# Fitting a minibinder to DNA polymerase III subunit chi

How does a small helical protein grip a surface that mixes aromatic rings, prolines, acidic side chains and exposed backbone? Nonpolar groups favor burial, while polar groups need partners to replace the water they lose. This site on DNA polymerase III subunit chi, from Pseudomonadota, makes both demands of a 70-residue minibinder.

Target: MPRATFYVHITDPAAFACKLTRRACGQNERLLIWCGSEAEMHRLDKELWQDPPESFLPHEIWFEGHPYPQDAAAVLACGNRLPSLPEGTVVLNLTDDFWHTAQPLPQRVLEIVGNSPDELAGARERFRAYRDAGFTVEHHNMQGKAV

Starting binder: MSRALRRRFSRRRQRSVVRLARMYRRYLEYNPPEENPEIYEAGHRNAAEAMGLSPAELAELLDDLERADR

Predicted structure:
Amino acid sequence: MPRATFYVHITDPAAFACKLTRRACGQNERLLIWCGSEAEMHRLDKELWQDPPESFLPHEIWFEGHPYPQDAAAVLACGNRLPSLPEGTVVLNLTDDFWHTAQPLPQRVLEIVGNSPDELAGARERFRAYRDAGFTVEHHNMQGKAV
Amino acid sequence: MSRALRRRFSRRRQRSVVRLARMYRRYLEYNPPEENPEIYEAGHRNAAEAMGLSPAELAELLDDLERADR
Repeated sequence: MPRATFYVHITDPAAFACKLTRRACGQNERLLIWCGSEAEMHRLDKELWQDPPESFLPHEIWFEGHPYPQDAAAVLACGNRLPSLPEGTVVLNLTDDFWHTAQPLPQRVLEIVGNSPDELAGARERFRAYRDAGFTVEHHNMQGKAV
Repeated sequence: MSRALRRRFSRRRQRSVVRLARMYRRYLEYNPPEENPEIYEAGHRNAAEAMGLSPAELAELLDDLERADR
């Protein structure tokens, strides 16, 4: 019973990604942050070490072909193909990739949607794809909320 | 890792603690102790707690790892 959760009307997607990561890891969920580029991956890696600076959130960058990190609360990766993930992994999707096509399916996919027309159009396509693939799909309107 | 710490933890937990300590060294690259001592002290305490160590035990482990990595 995989789930897809969309957070919409996000004004600062990078900052919100860090907040979601800390929340998921605080709930003992195994998280993969699927980044759109190496540059985005490295920026998030740095931000997770520094925001807030007194927190220590174990995370590391994973490269396909290496053993999947087992002691990190969050794993960062990017690439042209969806990786196979350990059972029960939650995916924070920062890309336009369609995680309903993954094998095995992630237990849950978290989607962050900003306000640009391209982001909204892409999110609608993924929302429909998740629903048609049998995911339980939900959304949260974050407009006007402090993040 | 000290003999006392090895007796406290299974071999799997010992490997996990070492990996976590190496991640903490990465954290220190971005949060140098001399730039903000209060942040360092809080970060060290939080990291030690995450590893099941006292702050002193974490400091000892970090010294051990630094020697091993040279």

All structures and binding effects here come from computation rather than measurement.

Binder helices 2 and 3 lie against a site that includes the target's helical Trp49 and its loop residues Pro53 to Phe56, Pro58 and Asp71. Substitutions are always in the binder, and each candidate is compared with the parent, the best design so far.

## 1. p.Ala50Gly + p.Met51Leu

What happens when helix 3 trades a methyl for hydrogen and methionine for leucine?

Prediction: affinity is about unchanged, and the parent stays. Binder Ala50 only grazes target Phe56, so glycine has little to lose. Leu51 touches that ring less than Met51 does, suggesting this contact is dispensable.

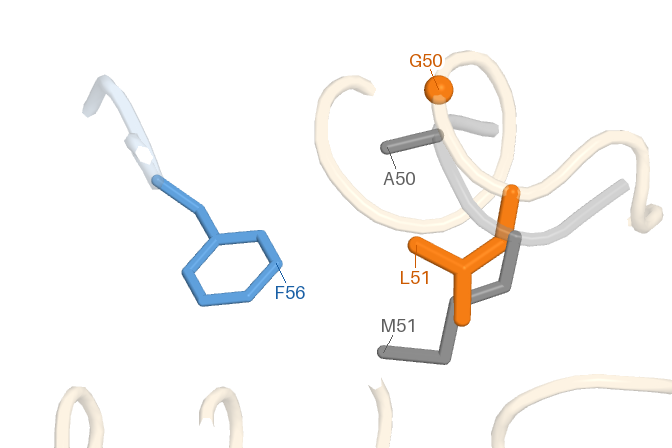
Binder p.Ala50Gly + p.Met51Leu near target Phe56, with old side chains gray, new ones orange and target residues blue. These views use one predicted model apiece and draw its polar contacts as dashes; the description keeps to bonds found in a majority of the models.

## 2. p.Leu20Pro + p.Ala47Arg

How do proline in helix 2 and arginine in helix 3 fare?

Prediction: the pair is expected to hurt and is dropped. Binder Pro20 loses leucine's contact with target Pro58, and the hydrogen bond from binder Ser16 to target Asp71 disappears. Arg47, like alanine, meets target Phe56. Proline lacks an amide hydrogen and may distort the helix.

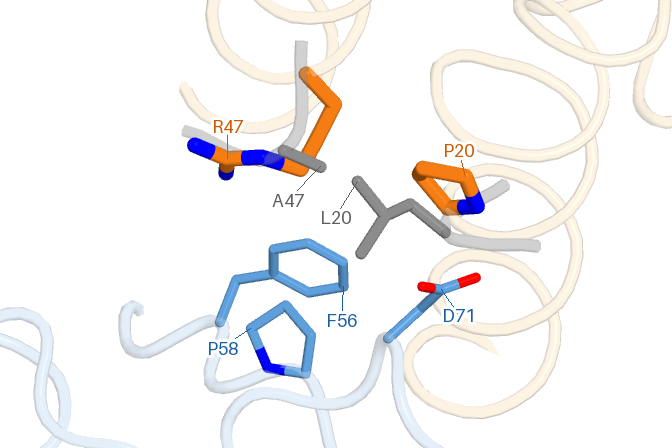
Binder p.Leu20Pro + p.Ala47Arg with target Phe56, Pro58 and Asp71.

## 3. p.Tyr27Phe + p.Ala47Ile

What if helix 2 sheds a hydroxyl while helix 3 gains bulk?

Prediction: affinity is lower, so the parent stands. Binder Phe27 keeps contact with target Trp49 and Phe56 but lacks tyrosine's hydrogen bond to the Pro53 backbone. Ile47 still meets target Phe56, while binder Tyr30 and Asn46 lose hydrogen bonds. Either substitution could be responsible.

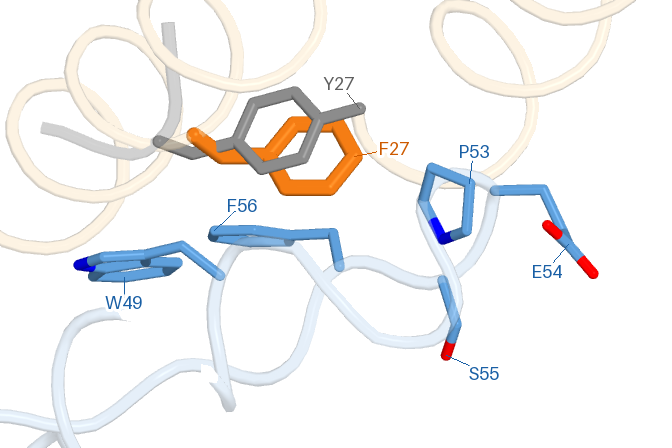
Binder p.Tyr27Phe with target Trp49, Pro53 and Phe56.

## 4. p.Tyr30His + p.Asn46Glu

What do a smaller ring in helix 2 and an acid in helix 3 do?

Prediction: the modelled interaction holds steady, and neither is kept. Binder His30 reproduces tyrosine's contacts with target Lys46, Trp49 and Gln50. Binder Glu46 exchanges asparagine's hydrogen bond to the target Glu54 backbone for bonds to Ser55 and the Phe56 backbone. Placing an acid near Glu54 may offset any gain.

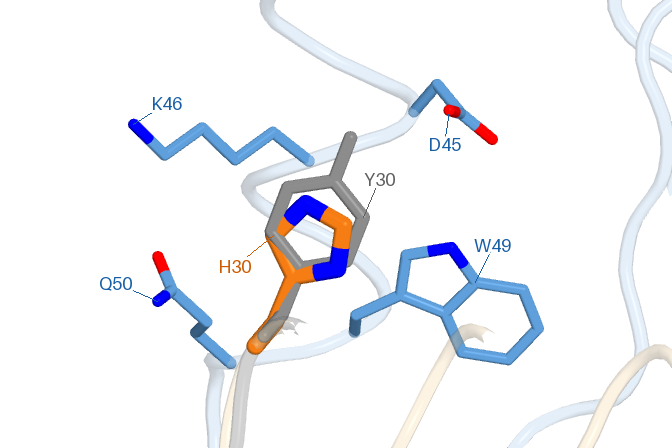
Binder p.Tyr30His with target Lys46, Trp49 and Gln50.

## 5. p.Met23Arg + p.Tyr30Asn

How does helix 2 respond to a new charge and an amide?

Prediction: affinity falls sharply, and the candidate is discarded. No reliable bound arrangement emerges. In the parent, binder Met23 nestles among target Phe56, Pro58, Asp71 and Ala72, a largely nonpolar setting that may suit arginine poorly.

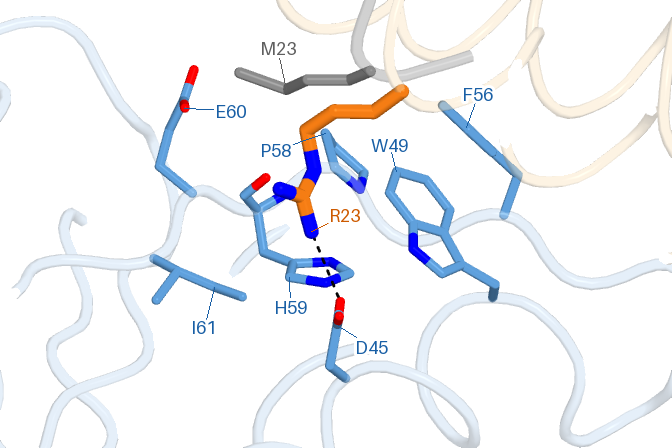
Binder p.Met23Arg with target Trp49, Phe56, Pro58 and Glu60.

## 6. p.Met23Arg + p.Tyr30Phe

And with phenylalanine as that arginine's partner?

Prediction: binding is again expected to weaken greatly, leaving the parent in place. The complex remains uncertain even with a ring at binder position 30. Suspicion falls on the shared Arg23, although it is never tested alone.

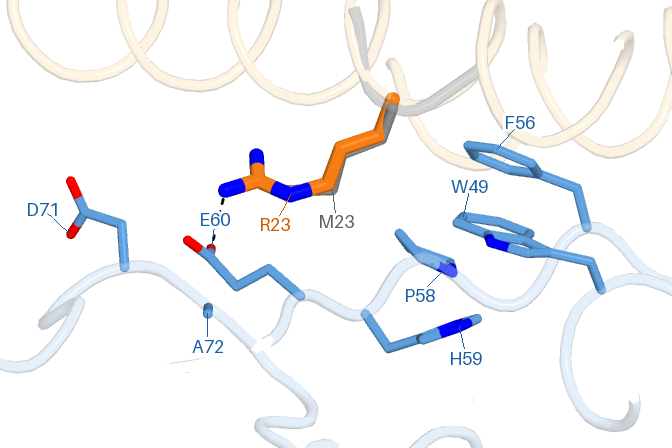
Binder p.Met23Arg with target Phe56, Pro58, Asp71 and Ala72.

## 7. p.Leu20Phe + p.Tyr30Thr

What if helix 2 gains a ring at one position and loses one at another?

Prediction: affinity is far lower, and both are rejected. The binder cannot be placed with confidence. Threonine may cover target Trp49 poorly, or phenylalanine may crowd target Pro58, but no dependable contacts settle the matter.

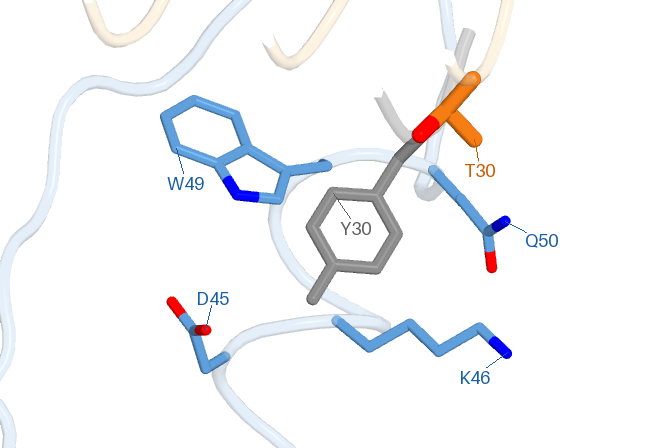
Binder p.Tyr30Thr with target Lys46, Trp49 and Gln50.

## 8. p.Glu49Arg + p.Ala50Ile

What follows a charge reversal and a larger hydrophobe in helix 3?

Prediction: affinity rises, and this becomes the parent. Where alanine hardly reaches target Phe56, binder Ile50 rests against both Phe56 and Pro58. Added nonpolar burial is the likely explanation. Binder residue 49 makes no lasting target contact in either form, though its charge could matter indirectly.

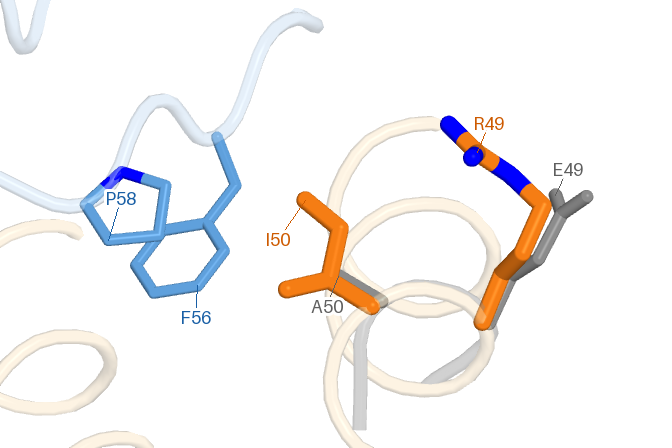
Binder p.Glu49Arg + p.Ala50Ile near target Phe56 and Pro58.

## 9. p.Ser16Ile + p.Tyr27Phe

What does removing two hydroxyls from helix 2 do?

Prediction: affinity is essentially level, so the parent remains. Binder Ile16 leans on target Asp71 without serine's hydrogen bond, and Phe27 touches target Pro53 without tyrosine's. Binder Arg12 takes over the Asp71 salt bridge as Arg19 switches to target Glu60, which may compensate.

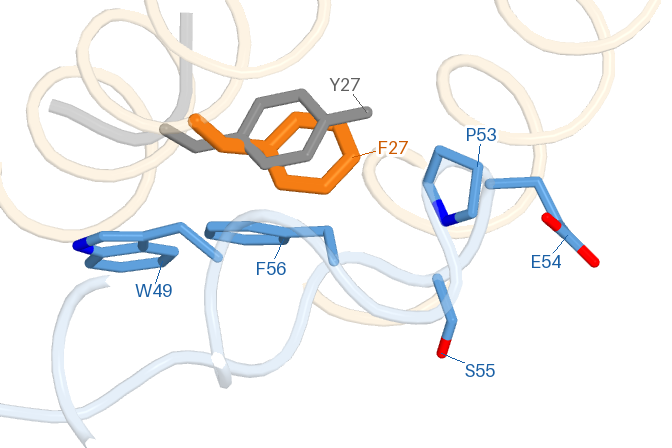
Binder p.Tyr27Phe with target Trp49, Pro53, Ser55 and Phe56.

## 10. p.Tyr30His + p.Asn46Ser

How does histidine in helix 2 combine with serine in helix 3?

Prediction: the modelled interaction gets much stronger, and both join the parent. Binder His30 preserves tyrosine's contacts. Binder Ser46 leaves asparagine's partner, target Glu54, to sit against Ser55 and hydrogen-bond to the Phe56 backbone. Glutamate reaches that backbone too in candidate 4, so serine's small size and neutrality may matter, though the parents differ.

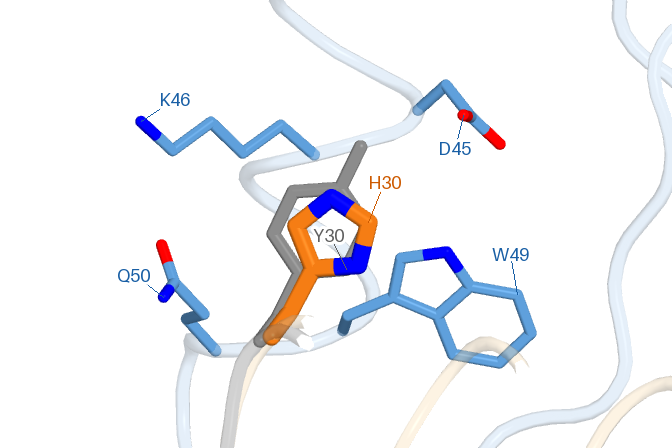
Binder p.Tyr30His with target Lys46, Trp49 and Gln50.

## 11. p.Leu20Phe + p.Ala42Glu

What about adding a ring to helix 2 and an acid to helix 3?

Prediction: the pair is expected to hurt badly and is set aside. Binder Glu42 brings negative charge close to target Glu54, where alanine simply packs, making repulsion plausible. Phe20 retains leucine's contacts with target Pro58 and Asp71, but binder Met23 loses target Asp71 and Ala72, so bulk may also contribute.

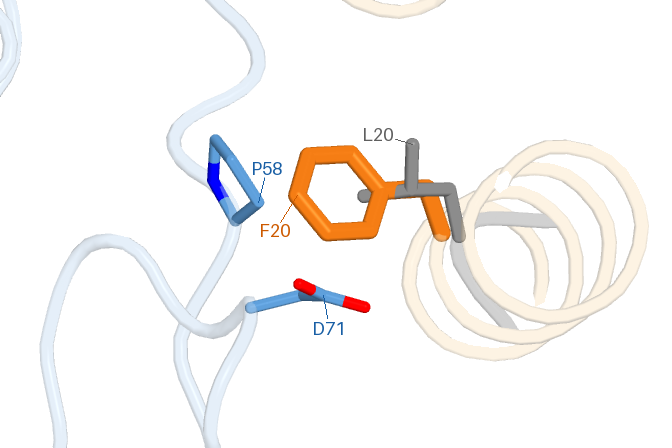
Binder p.Leu20Phe with target Pro58 and Asp71.

## 12. p.Ser16Tyr + p.Tyr27Val

Does it matter where helix 2 carries its tyrosine?

Prediction: affinity drops steeply, and the parent is retained. No trustworthy complex is modelled. Binder Val27 is probably too short to span target Trp49 and Phe56 as an aromatic ring does, although Tyr16 might also crowd target Asp71.

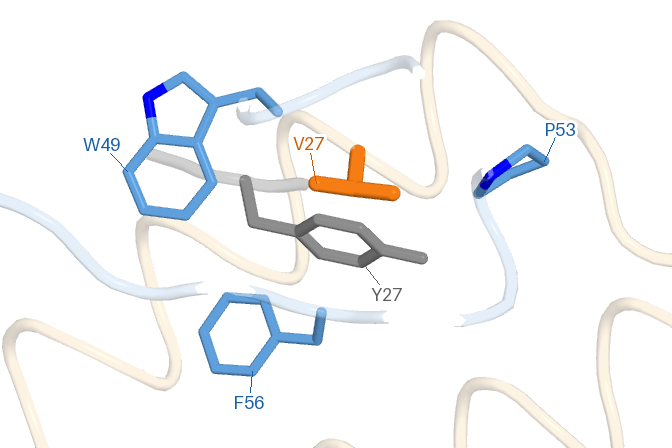
Binder p.Tyr27Val with target Trp49, Pro53 and Phe56.

## 13. p.Tyr27Phe + p.Ile39Leu

How do conservative changes in both helices add up?

Prediction: they are expected to weaken binding and are not kept. Binder Phe27 again forfeits the hydrogen bond to target Pro53, while Leu39, like isoleucine, contacts target Pro53 and Glu54. Binder Ser46 loses its packing against target Ser55. The hydroxyl may be useful, though candidate 9 suggests its loss can be offset.

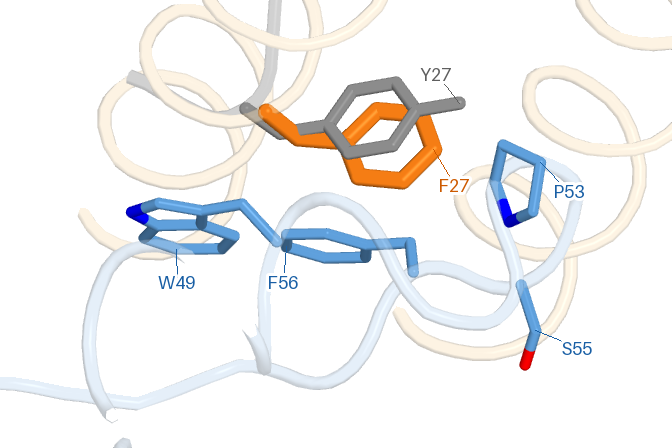
Binder p.Tyr27Phe with target Trp49, Pro53, Ser55 and Phe56.

## 14. p.Ser46Asn + p.Met51Leu

What if asparagine returns to helix 3, accompanied by leucine?

Prediction: the modelled interaction gets weaker, so serine stays. Binder Asn46 bonds to the target Glu54 backbone again, giving up serine's contacts with Ser55 and Phe56. Residue 51 only brushes target Phe56 either way, which points to position 46 as the likelier cause.

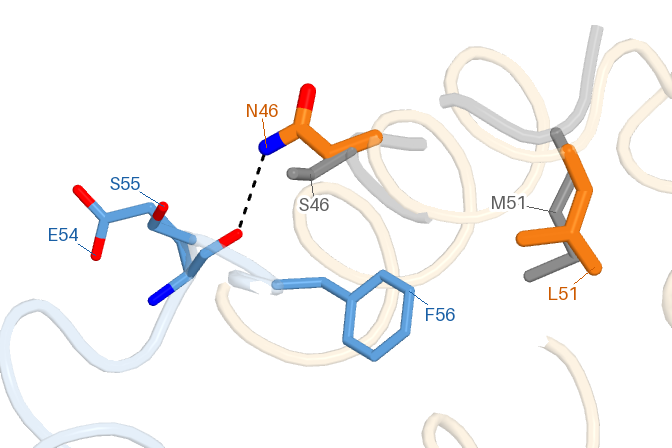
Binder p.Ser46Asn + p.Met51Leu with target Glu54, Ser55 and Phe56.

## 15. p.Arg19Leu + p.Tyr24Asp

What happens when helix 2 loses a base and gains an acid?

Prediction: affinity falls, and the parent carries on. Binder Leu19 touches target Asp71 but cannot form arginine's salt bridge. Asp24 still contacts target Phe56, offering a carboxylate in place of an aromatic ring. Both plausibly carry a cost.

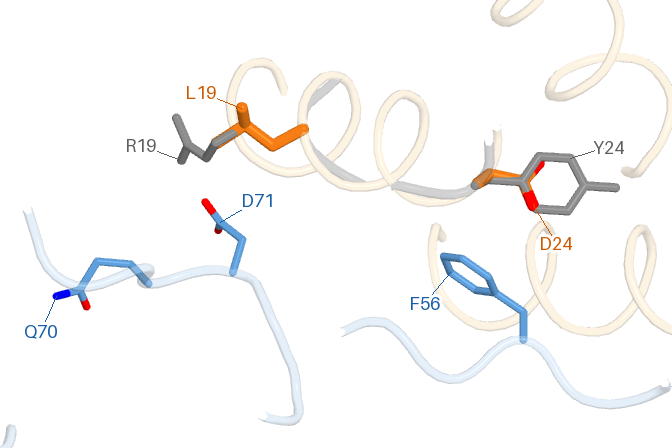
Binder p.Arg19Leu + p.Tyr24Asp with target Phe56 and Asp71.

## 16. p.Leu20Lys + p.Asn31Arg

How do positive charges in helix 2 and the following loop fare?

Prediction: binding is expected to weaken markedly, and neither is adopted. Binder Lys20 keeps contact with target Asp71 but loses Pro58. Arg31 trades asparagine's hydrogen bond to the target Trp49 backbone for bonds to the Gln50 and Pro53 backbones, while binder His30 loses its bond to Gln50. The new bonds apparently fail to repay these losses.

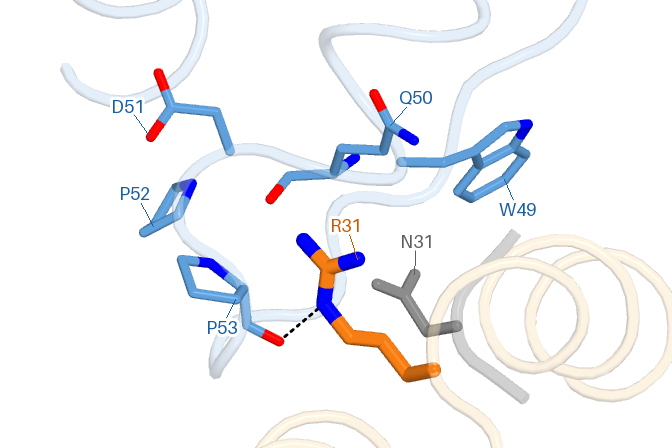
Binder p.Asn31Arg with target Trp49, Gln50 and Pro53.

## What does this target want from a binder?

Candidate 10 is the best design, carrying p.Tyr30His + p.Asn46Ser + p.Glu49Arg + p.Ala50Ile. Its interface is confidently modelled, and its predicted affinity is far higher than that of the start.

Final binder: MSRALRRRFSRRRQRSVVRLARMYRRYLEHNPPEENPEIYEAGHRSAARIMGLSPAELAELLDDLERADR

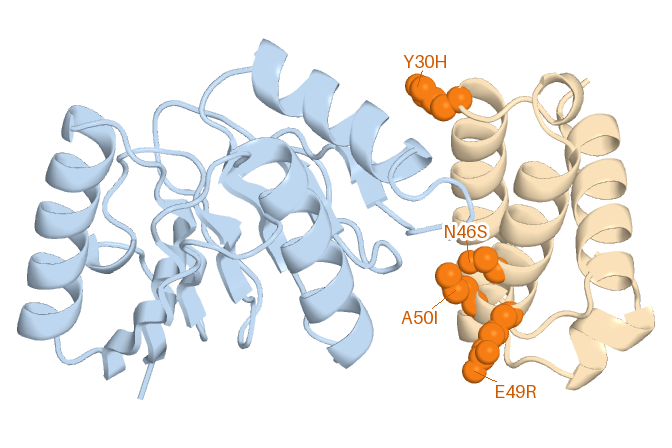
The final complex, with the target pale blue, the binder pale orange and side chains that differ from the start as orange spheres.

The predictions favor nonpolar cover for target Phe56 and Pro58, supplied by binder Leu20, Met23, Tyr24, Ala47 and Ile50. Beside target Trp49 they favor rings: tyrosine at binder position 27, which also bonds to the Pro53 backbone, and histidine or tyrosine at 30.

Among polar contacts, they favor small, neutral binder Ser46 at the target Phe56 backbone, binder Asn31 at the target Trp49 backbone, and a positive partner such as binder Arg19 for target Asp71.

They disfavor charge at binder positions 20, 23 and 24, proline or phenylalanine at 20, small side chains at 27 and 30, larger ones at 47, and an acid at 42 facing target Glu54. Because every substitution is tested in a pair, these preferences remain inferences.